Designing a minibinder for a SnoaL-like protein

The target is a SnoaL-like domain-containing protein from Micrococcaceae, possibly a single domain of it: MAIRIITEPNCGNAPRHEITRRFAVALASADTSELELLVSPDAEWDILGKLSCRGIPAIIESAGLSPASVELRVLSVITHGREASIDGEVLYENGHVMNFCHVVRFANAAKTAAITRIRTYQASSNR

The starting design is a helical binder of 64 residues: MYEEIFEEAEELILQLPNEPDRMIFQQVLFAFRRMLKRNGGNEEEYREARRFILDLMREIRERQ

Predicted structure:
Amino acid sequence: MAIRIITEPNCGNAPRHEITRRFAVALASADTSELELLVSPDAEWDILGKLSCRGIPAIIESAGLSPASVELRVLSVITHGREASIDGEVLYENGHVMNFCHVVRFANAAKTAAITRIRTYQASSNR
Amino acid sequence: MYEEIFEEAEELILQLPNEPDRMIFQQVLFAFRRMLKRNGGNEEEYREARRFILDLMREIRERQ
């Protein structure tokens, strides 16, 4: 399913901003191939107050537990050293909206470094 | 009371010694406030917001 992506102005064009945005898209769309390109095989994903998992198979499985996403709105992307954060909204096929902030940590300072840790802060508006 | 817990969370964030951590948690808090403003407030939304902020403050305290 093709997901509509809306990016607010001034979210930046640096390589690390681009990788972080690609990650959010891949996660929202449960895009296995893209996640494997961006995320380290042994990466950890922690969702505050909900779950913690490790490894790409578990991350893909957990991403697949959400309803199908139809739109991702990217509101801001900030980078600082080996970390980056992206916040926005996911509109699901069932009409629910999830507000999120993903904080990712990269393996090293290289522009092509894989993501090794993901911390997600999220809340749903229809709960 | 609702605004008081947000102010408490922001004060904890400002006390963090690491600037990148302060920036990240400020972004998280701002995103959450925006979500609540957009949806208005019913009893369930207030309950979830309070729980989320308490969980967030616990994580922030652990980083100090």

The site lies mostly on target strands, within L75 to E89, N99 to R105 and R117 to S125, with L48 in a loop. All structures and outcomes here come from a computer model, and none has been measured. Each mutant is built from the best design so far and compared with it. Changes always refer to binder residues.

What does Q27->H + E45->D do? Q27 is in helix 2 and E45 in helix 3. Their contacts are unknown, because the model cannot reliably place the starting design on the target.

Result: Predicted binding is about the same. The placement is still uncertain, and neither change is kept.

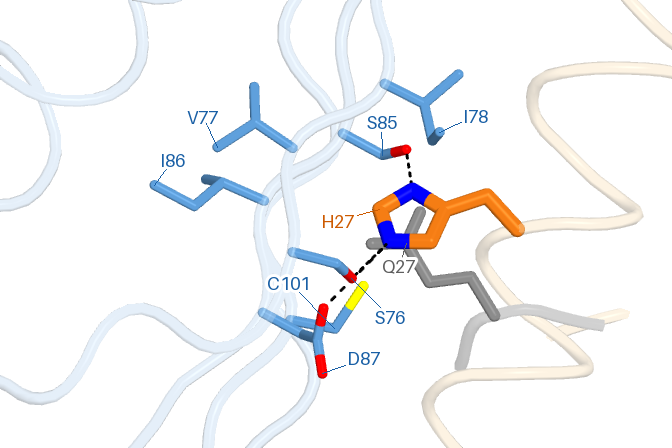
Q27->H near target S76, I78, S85 and D87, with the old side chain gray, the new one orange and target residues blue. Here and below, any dashes link polar atoms that lie close in one sampled model; only those that persist from model to model count as bonds in the text.

How does M35->F + E48->F fare? It puts aromatic rings in helices 2 and 3, where neither old residue has a known partner.

Result: This mutant is less likely to bind, by the model. With no dependable structure, contacts cannot explain why.

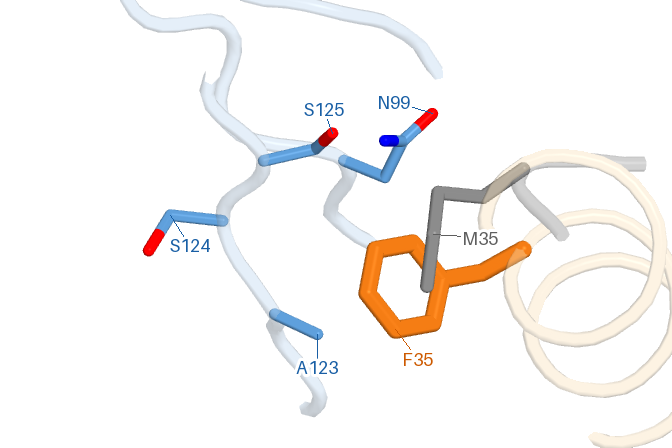
M35->F near target N99, A123, S124 and S125.

What about L36->F, which enlarges a helix 2 leucine with no established contacts?

Result: The model sees little difference in binding. F36 makes no consistent contact with the target, and the starting design stays.

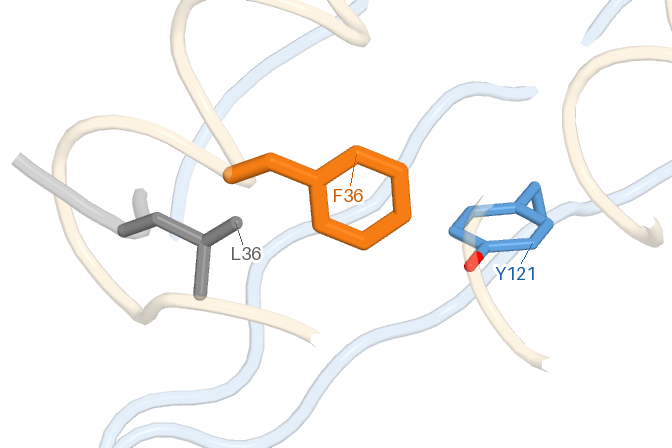
L36->F near target Y121.

What happens with E44->A? It removes a negative charge from helix 3, again at a position with no known partner.

Result: Predicted binding hardly moves, and the binder still has no settled position.

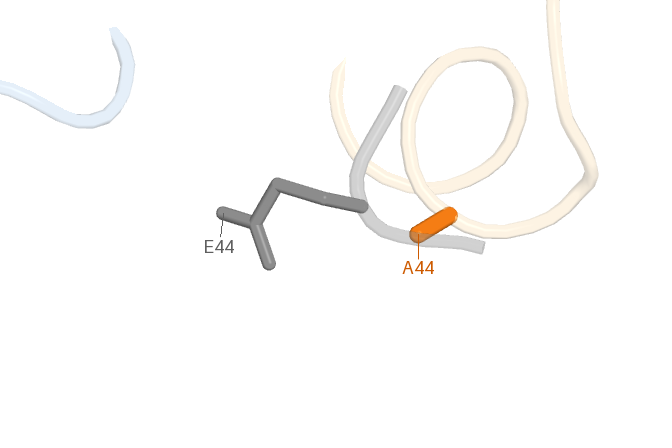
E44->A, with no target residue close enough to be drawn.

What is the effect of N39->L? A polar helix 2 residue, its contacts still unknown, becomes hydrophobic.

Result: The mutant is about as likely to bind as the start, by the model. Its placement remains unclear, and the change is dropped.

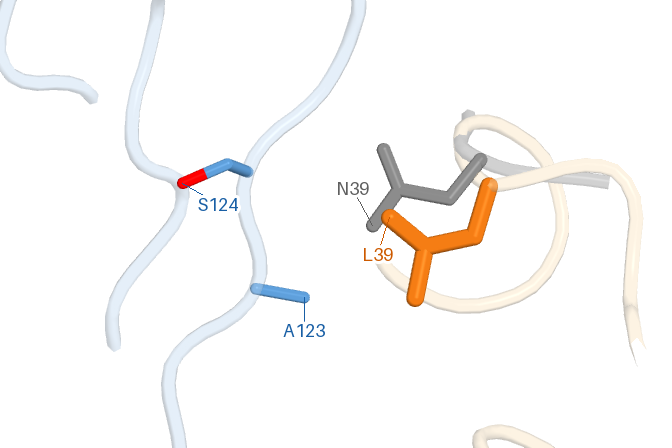
N39->L near target A123 and S124.

What does M35->I + E45->D do? Neither old residue has defined contacts. The flexible methionine becomes branched, and the acid becomes shorter.

Result: The pair is predicted to improve binding greatly, giving a new best design so far. I35 packs against target N99, F100 and Y121, while D45 only grazes Y121. A compact hydrophobic side chain may anchor helix 2 on the strands. D45 brought no gain earlier alongside H27, which points toward I35, though this mutant cannot separate the changes.

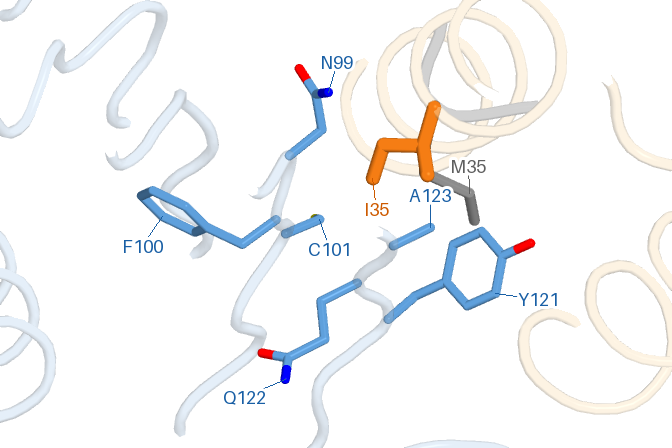
M35->I near target N99, F100, C101 and Y121.

How does F32->L fare? In helix 2, F32 rests against target C101 and Y121.

Result: The mutant is more likely to bind, by the model, and L32 is carried forward. It keeps Y121 and gives up C101. Binder L36 also leaves Y121, but binder I24 now reaches target H80, A49 reaches Y121, and F52 reaches V103. Removing the ring probably lets helices 2 and 3 settle more closely onto the sheet.

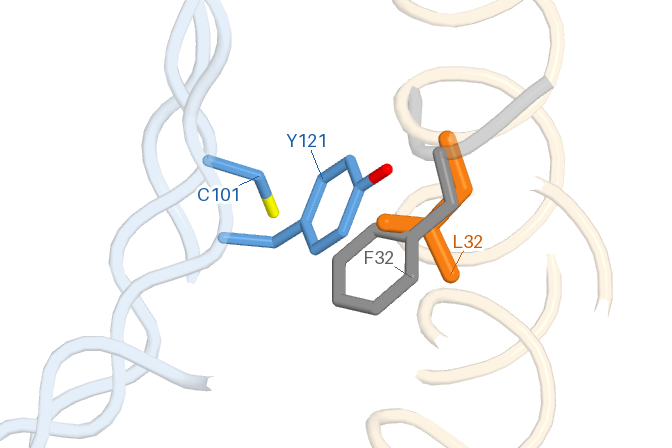
F32->L near target C101 and Y121.

What happens with I35->M + E48->V? Binder I35 touches target N99, F100 and Y121, and binder E48 lies against target L48.

Result: Binding is predicted to be greatly impaired, and the model can no longer place the binder with confidence. Losing the branched residue at 35 may contribute, as may putting valine, a poor helix former, at 48.

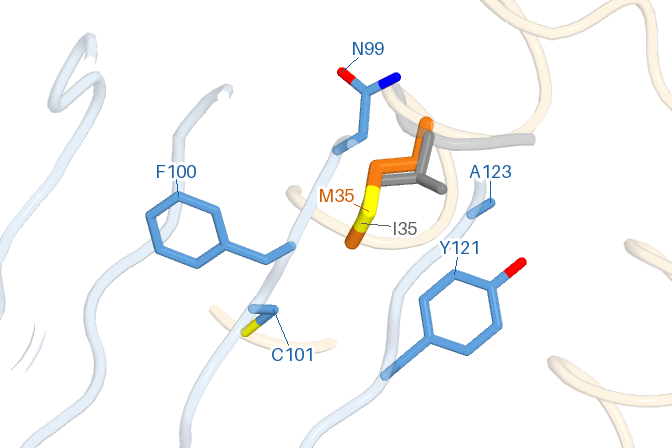
I35->M near target N99, F100 and Y121.

And I35->A + E48->D? This shortens the same two side chains, which touch the target's N99, F100 and Y121 patch and its L48, respectively.

Result: By the model, this mutant is far less likely to bind. A35 reaches only N99, and D48 just brushes target L48 and Y121. Binder R34 loses its salt bridge to target E89 and its hydrogen bonds to N99 and the G88 backbone. Poorer packing may unseat this neighboring polar network, although either change could be responsible.

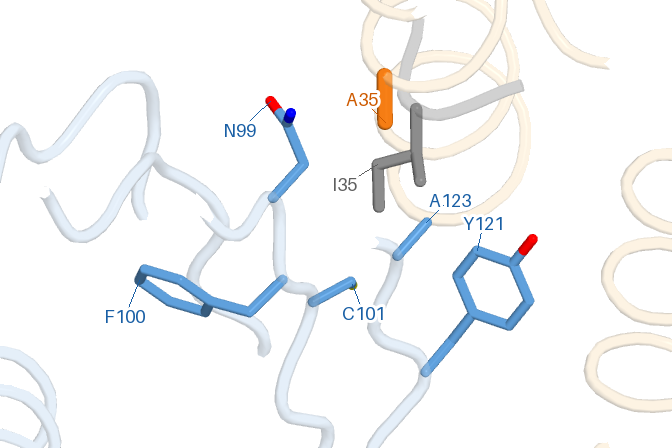
I35->A near target N99, F100 and Y121.

What does R38->Y + A49->F do? Binder R38, in helix 2, forms a salt bridge with target E89. A49, in helix 3, sits against target Y121.

Result: The pair is predicted to impair binding severely, leaving no reliable placement. Tyrosine cannot supply the lost positive charge, and phenylalanine may be too large for the space beside Y121.

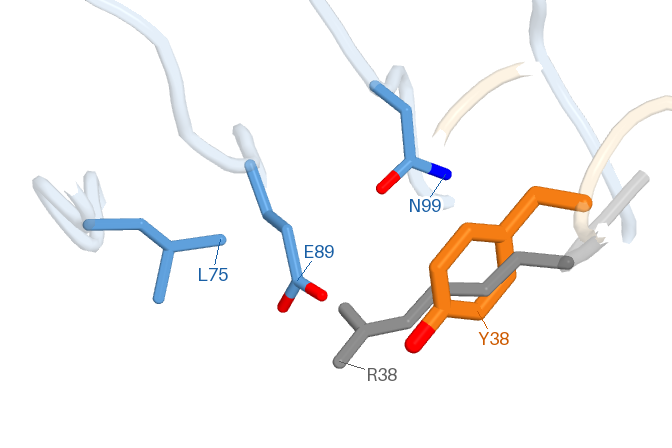
R38->Y near target L75, E89 and N99.

What is the effect of P20->D + D45->V? Binder P20, early in helix 2, packs against target H80, and D45 has only a glancing contact with Y121.

Result: The mutant is much less likely to bind, by the model, and its position becomes uncertain. These modest contacts do not explain so large a loss, and neither change can be singled out.

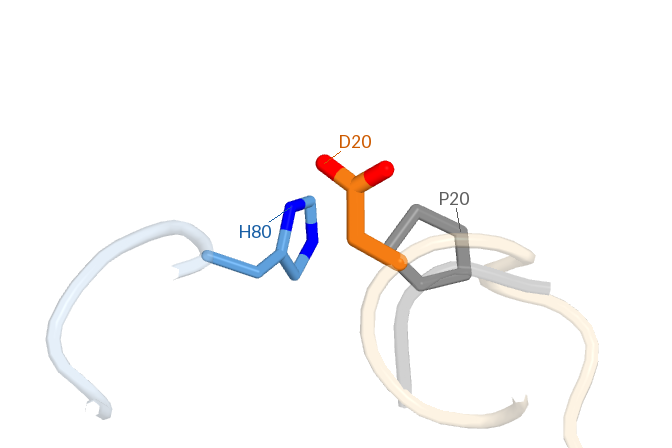
P20->D near target H80.

How does P20->G + Q27->H fare? P20 touches target H80, while Q27 lies against target S76 and I78 and hydrogen bonds to D87.

Result: These changes are predicted to improve binding, and both join the best design so far. H27 keeps the glutamine's contacts, adds packing with S85 and I86, and hydrogen bonds to S85. G20 hardly meets H80, but binder N18 now hydrogen bonds to it, and binder M23 and I24 gain target I78 and T79, respectively.

Histidine's flat, polar ring seems to suit this mixed surface, and glycine may let the helix approach, but the credit cannot be divided. H27 brought no gain in the first mutant, perhaps because that binder was not yet seated.

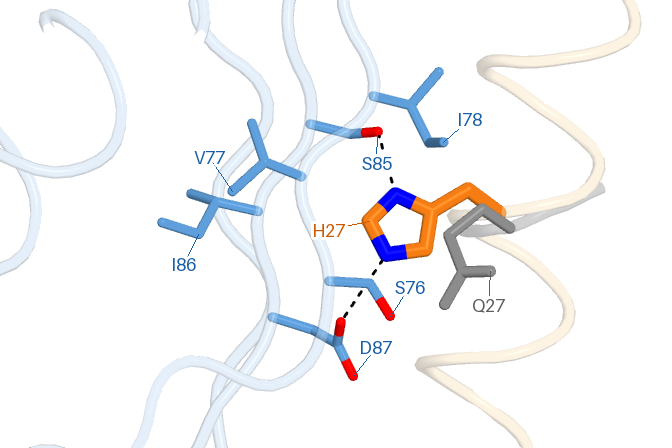
Q27->H near target S76, I78, S85, I86 and D87.

What about L12->E + N18->D? Binder L12, in helix 1, has no lasting target contact. N18, in the following loop, hydrogen bonds to target H80.

Result: Predicted binding is essentially unchanged, so neither is kept. E12 stays clear of the target and D18 retains the hydrogen bond, though binder M23 loses target I78.

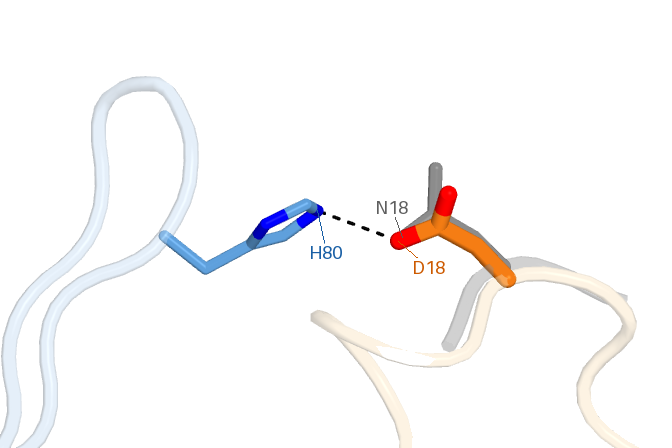
N18->D near target H80.

What does I35->M do on its own? The isoleucine still packs against target N99, F100 and Y121.

Result: The change is predicted to impair binding. M35 keeps those partners and adds C101 and Q122. Binder I24 trades target T79 and H80 for S85, V28 gains Y121, N39 loses A123, and D21 comes close to the like-charged target E83. The longer, more flexible methionine seems to shift the whole helix. This mutant isolates the preference for isoleucine and shows that touching more residues need not mean a better fit.

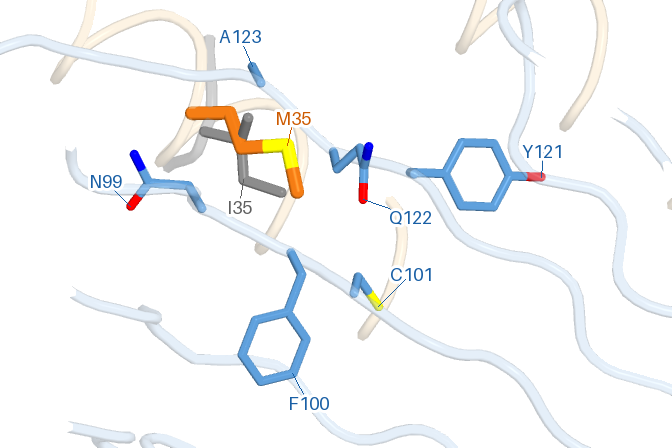
I35->M near target N99, F100, C101, Y121 and Q122.

What happens with L32->V + A49->L? Both binder residues pack against target Y121, and one shrinks while the other grows.

Result: The model finds this mutant far less likely to bind. V32 still meets Y121, but L49 scarcely does. Binder F52 loses target V103, I24 loses H80 and E83, and the binder acids D21 and E59 approach the acidic E83. A larger residue at 49 may push helix 3 out of place, as suspected for phenylalanine, though V32 may share the blame.

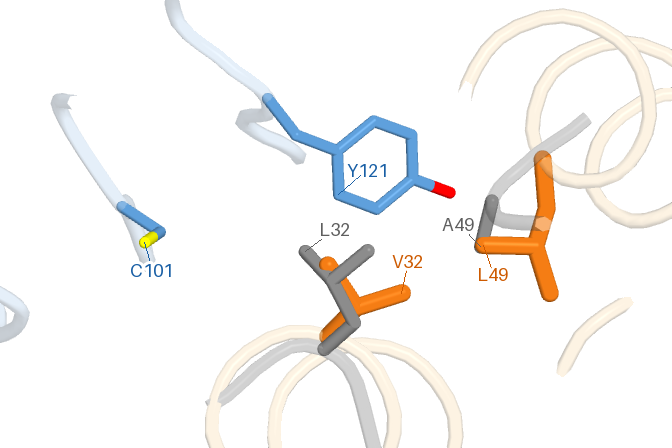
L32->V + A49->L near target C101 and Y121.

How does A49->E + E59->R fare? In helix 3, A49 touches target Y121 and E59 forms salt bridges with target R117 and R119.

Result: The mutant is less likely to bind, by the model. E49 has no stable target contact, and R59 lies against R119, setting positive charge beside positive charge. Binder F52 again loses V103. Both the charge reversal and the loss of a small nonpolar residue beside Y121 are plausible causes.

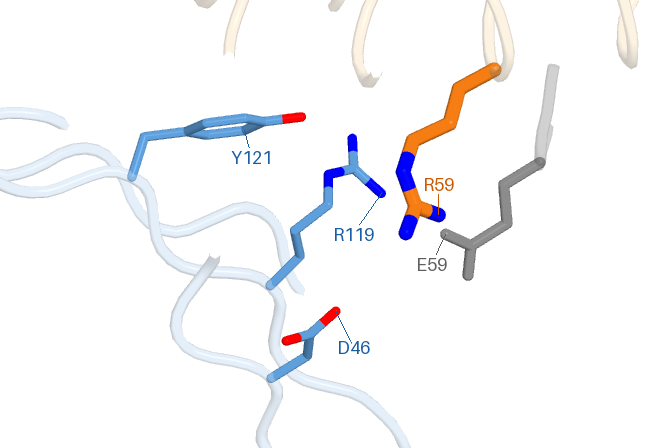
E59->R near target D46, R119 and Y121.

What does N18->D do alone, replacing the loop asparagine that hydrogen bonds to target H80?

Result: Predicted binding stays about level, and N18 is retained. D18 makes the same hydrogen bond, while binder M23 again loses I78. Either side chain appears able to pair with the histidine.

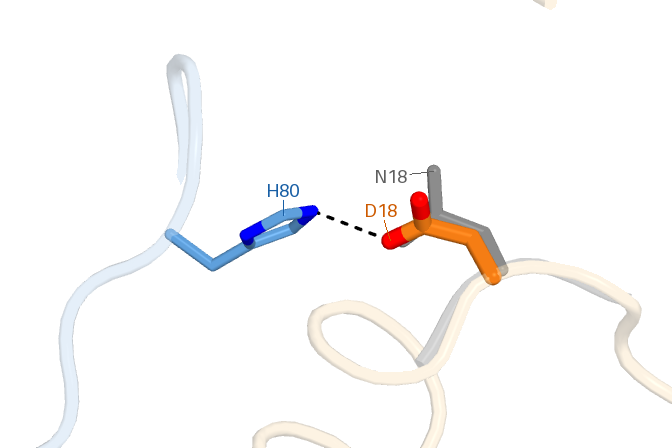
N18->D near target H80.

The best design overall carries P20->G + Q27->H + F32->L + M35->I + E45->D. By the model, it is far more likely to bind than the start, and its interface is predicted with confidence. Its sequence is: MYEEIFEEAEELILQLPNEGDRMIFQHVLFALRRILKRNGGNEEDYREARRFILDLMREIRERQ

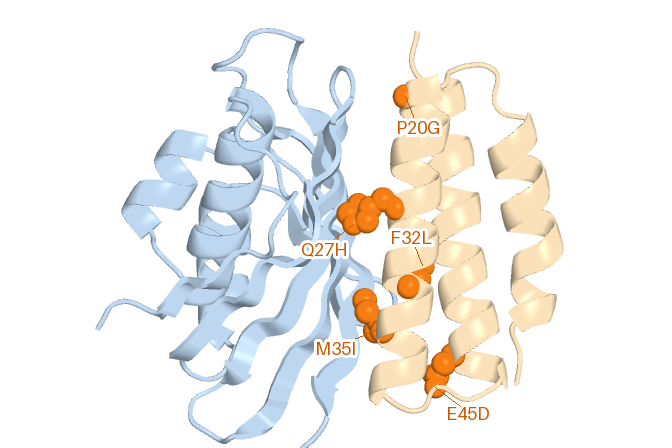
The final complex, with the target pale blue, the binder pale orange and the side chains that differ from the start as orange spheres.

For this target, the predictions favor two helices laid across the strands, with closely fitted hydrophobic side chains around target Y121. The clearest preferences are isoleucine over methionine at binder 35, against N99, F100 and Y121, and leucine over phenylalanine at 32. A small alanine at 49 also appears to suit Y121, although it was only replaced alongside other changes. Binder F52 and L56 cover target V103 and R119, while V28 and A31 cover C101.

Farther along the site, the predictions favor G20 together with H27, whose ring packs and hydrogen bonds around target S85 and D87. Binder M23 and I24 give hydrophobic cover to target I78, and either asparagine or aspartate at 18 can pair with H80. Charges are matched in the modelled interface: binder R34 meets target D87 and E89, E59 meets R117 and R119, and R63 meets E83, though it also lies near R105.

The predictions argue against methionine at 35. More tentatively, since these came in pairs, they argue against alanine at 35, larger residues at 49, replacing E48 or R38, valine at 32 or 45, aspartate at 20, and a positive charge at 59 facing the target's arginines.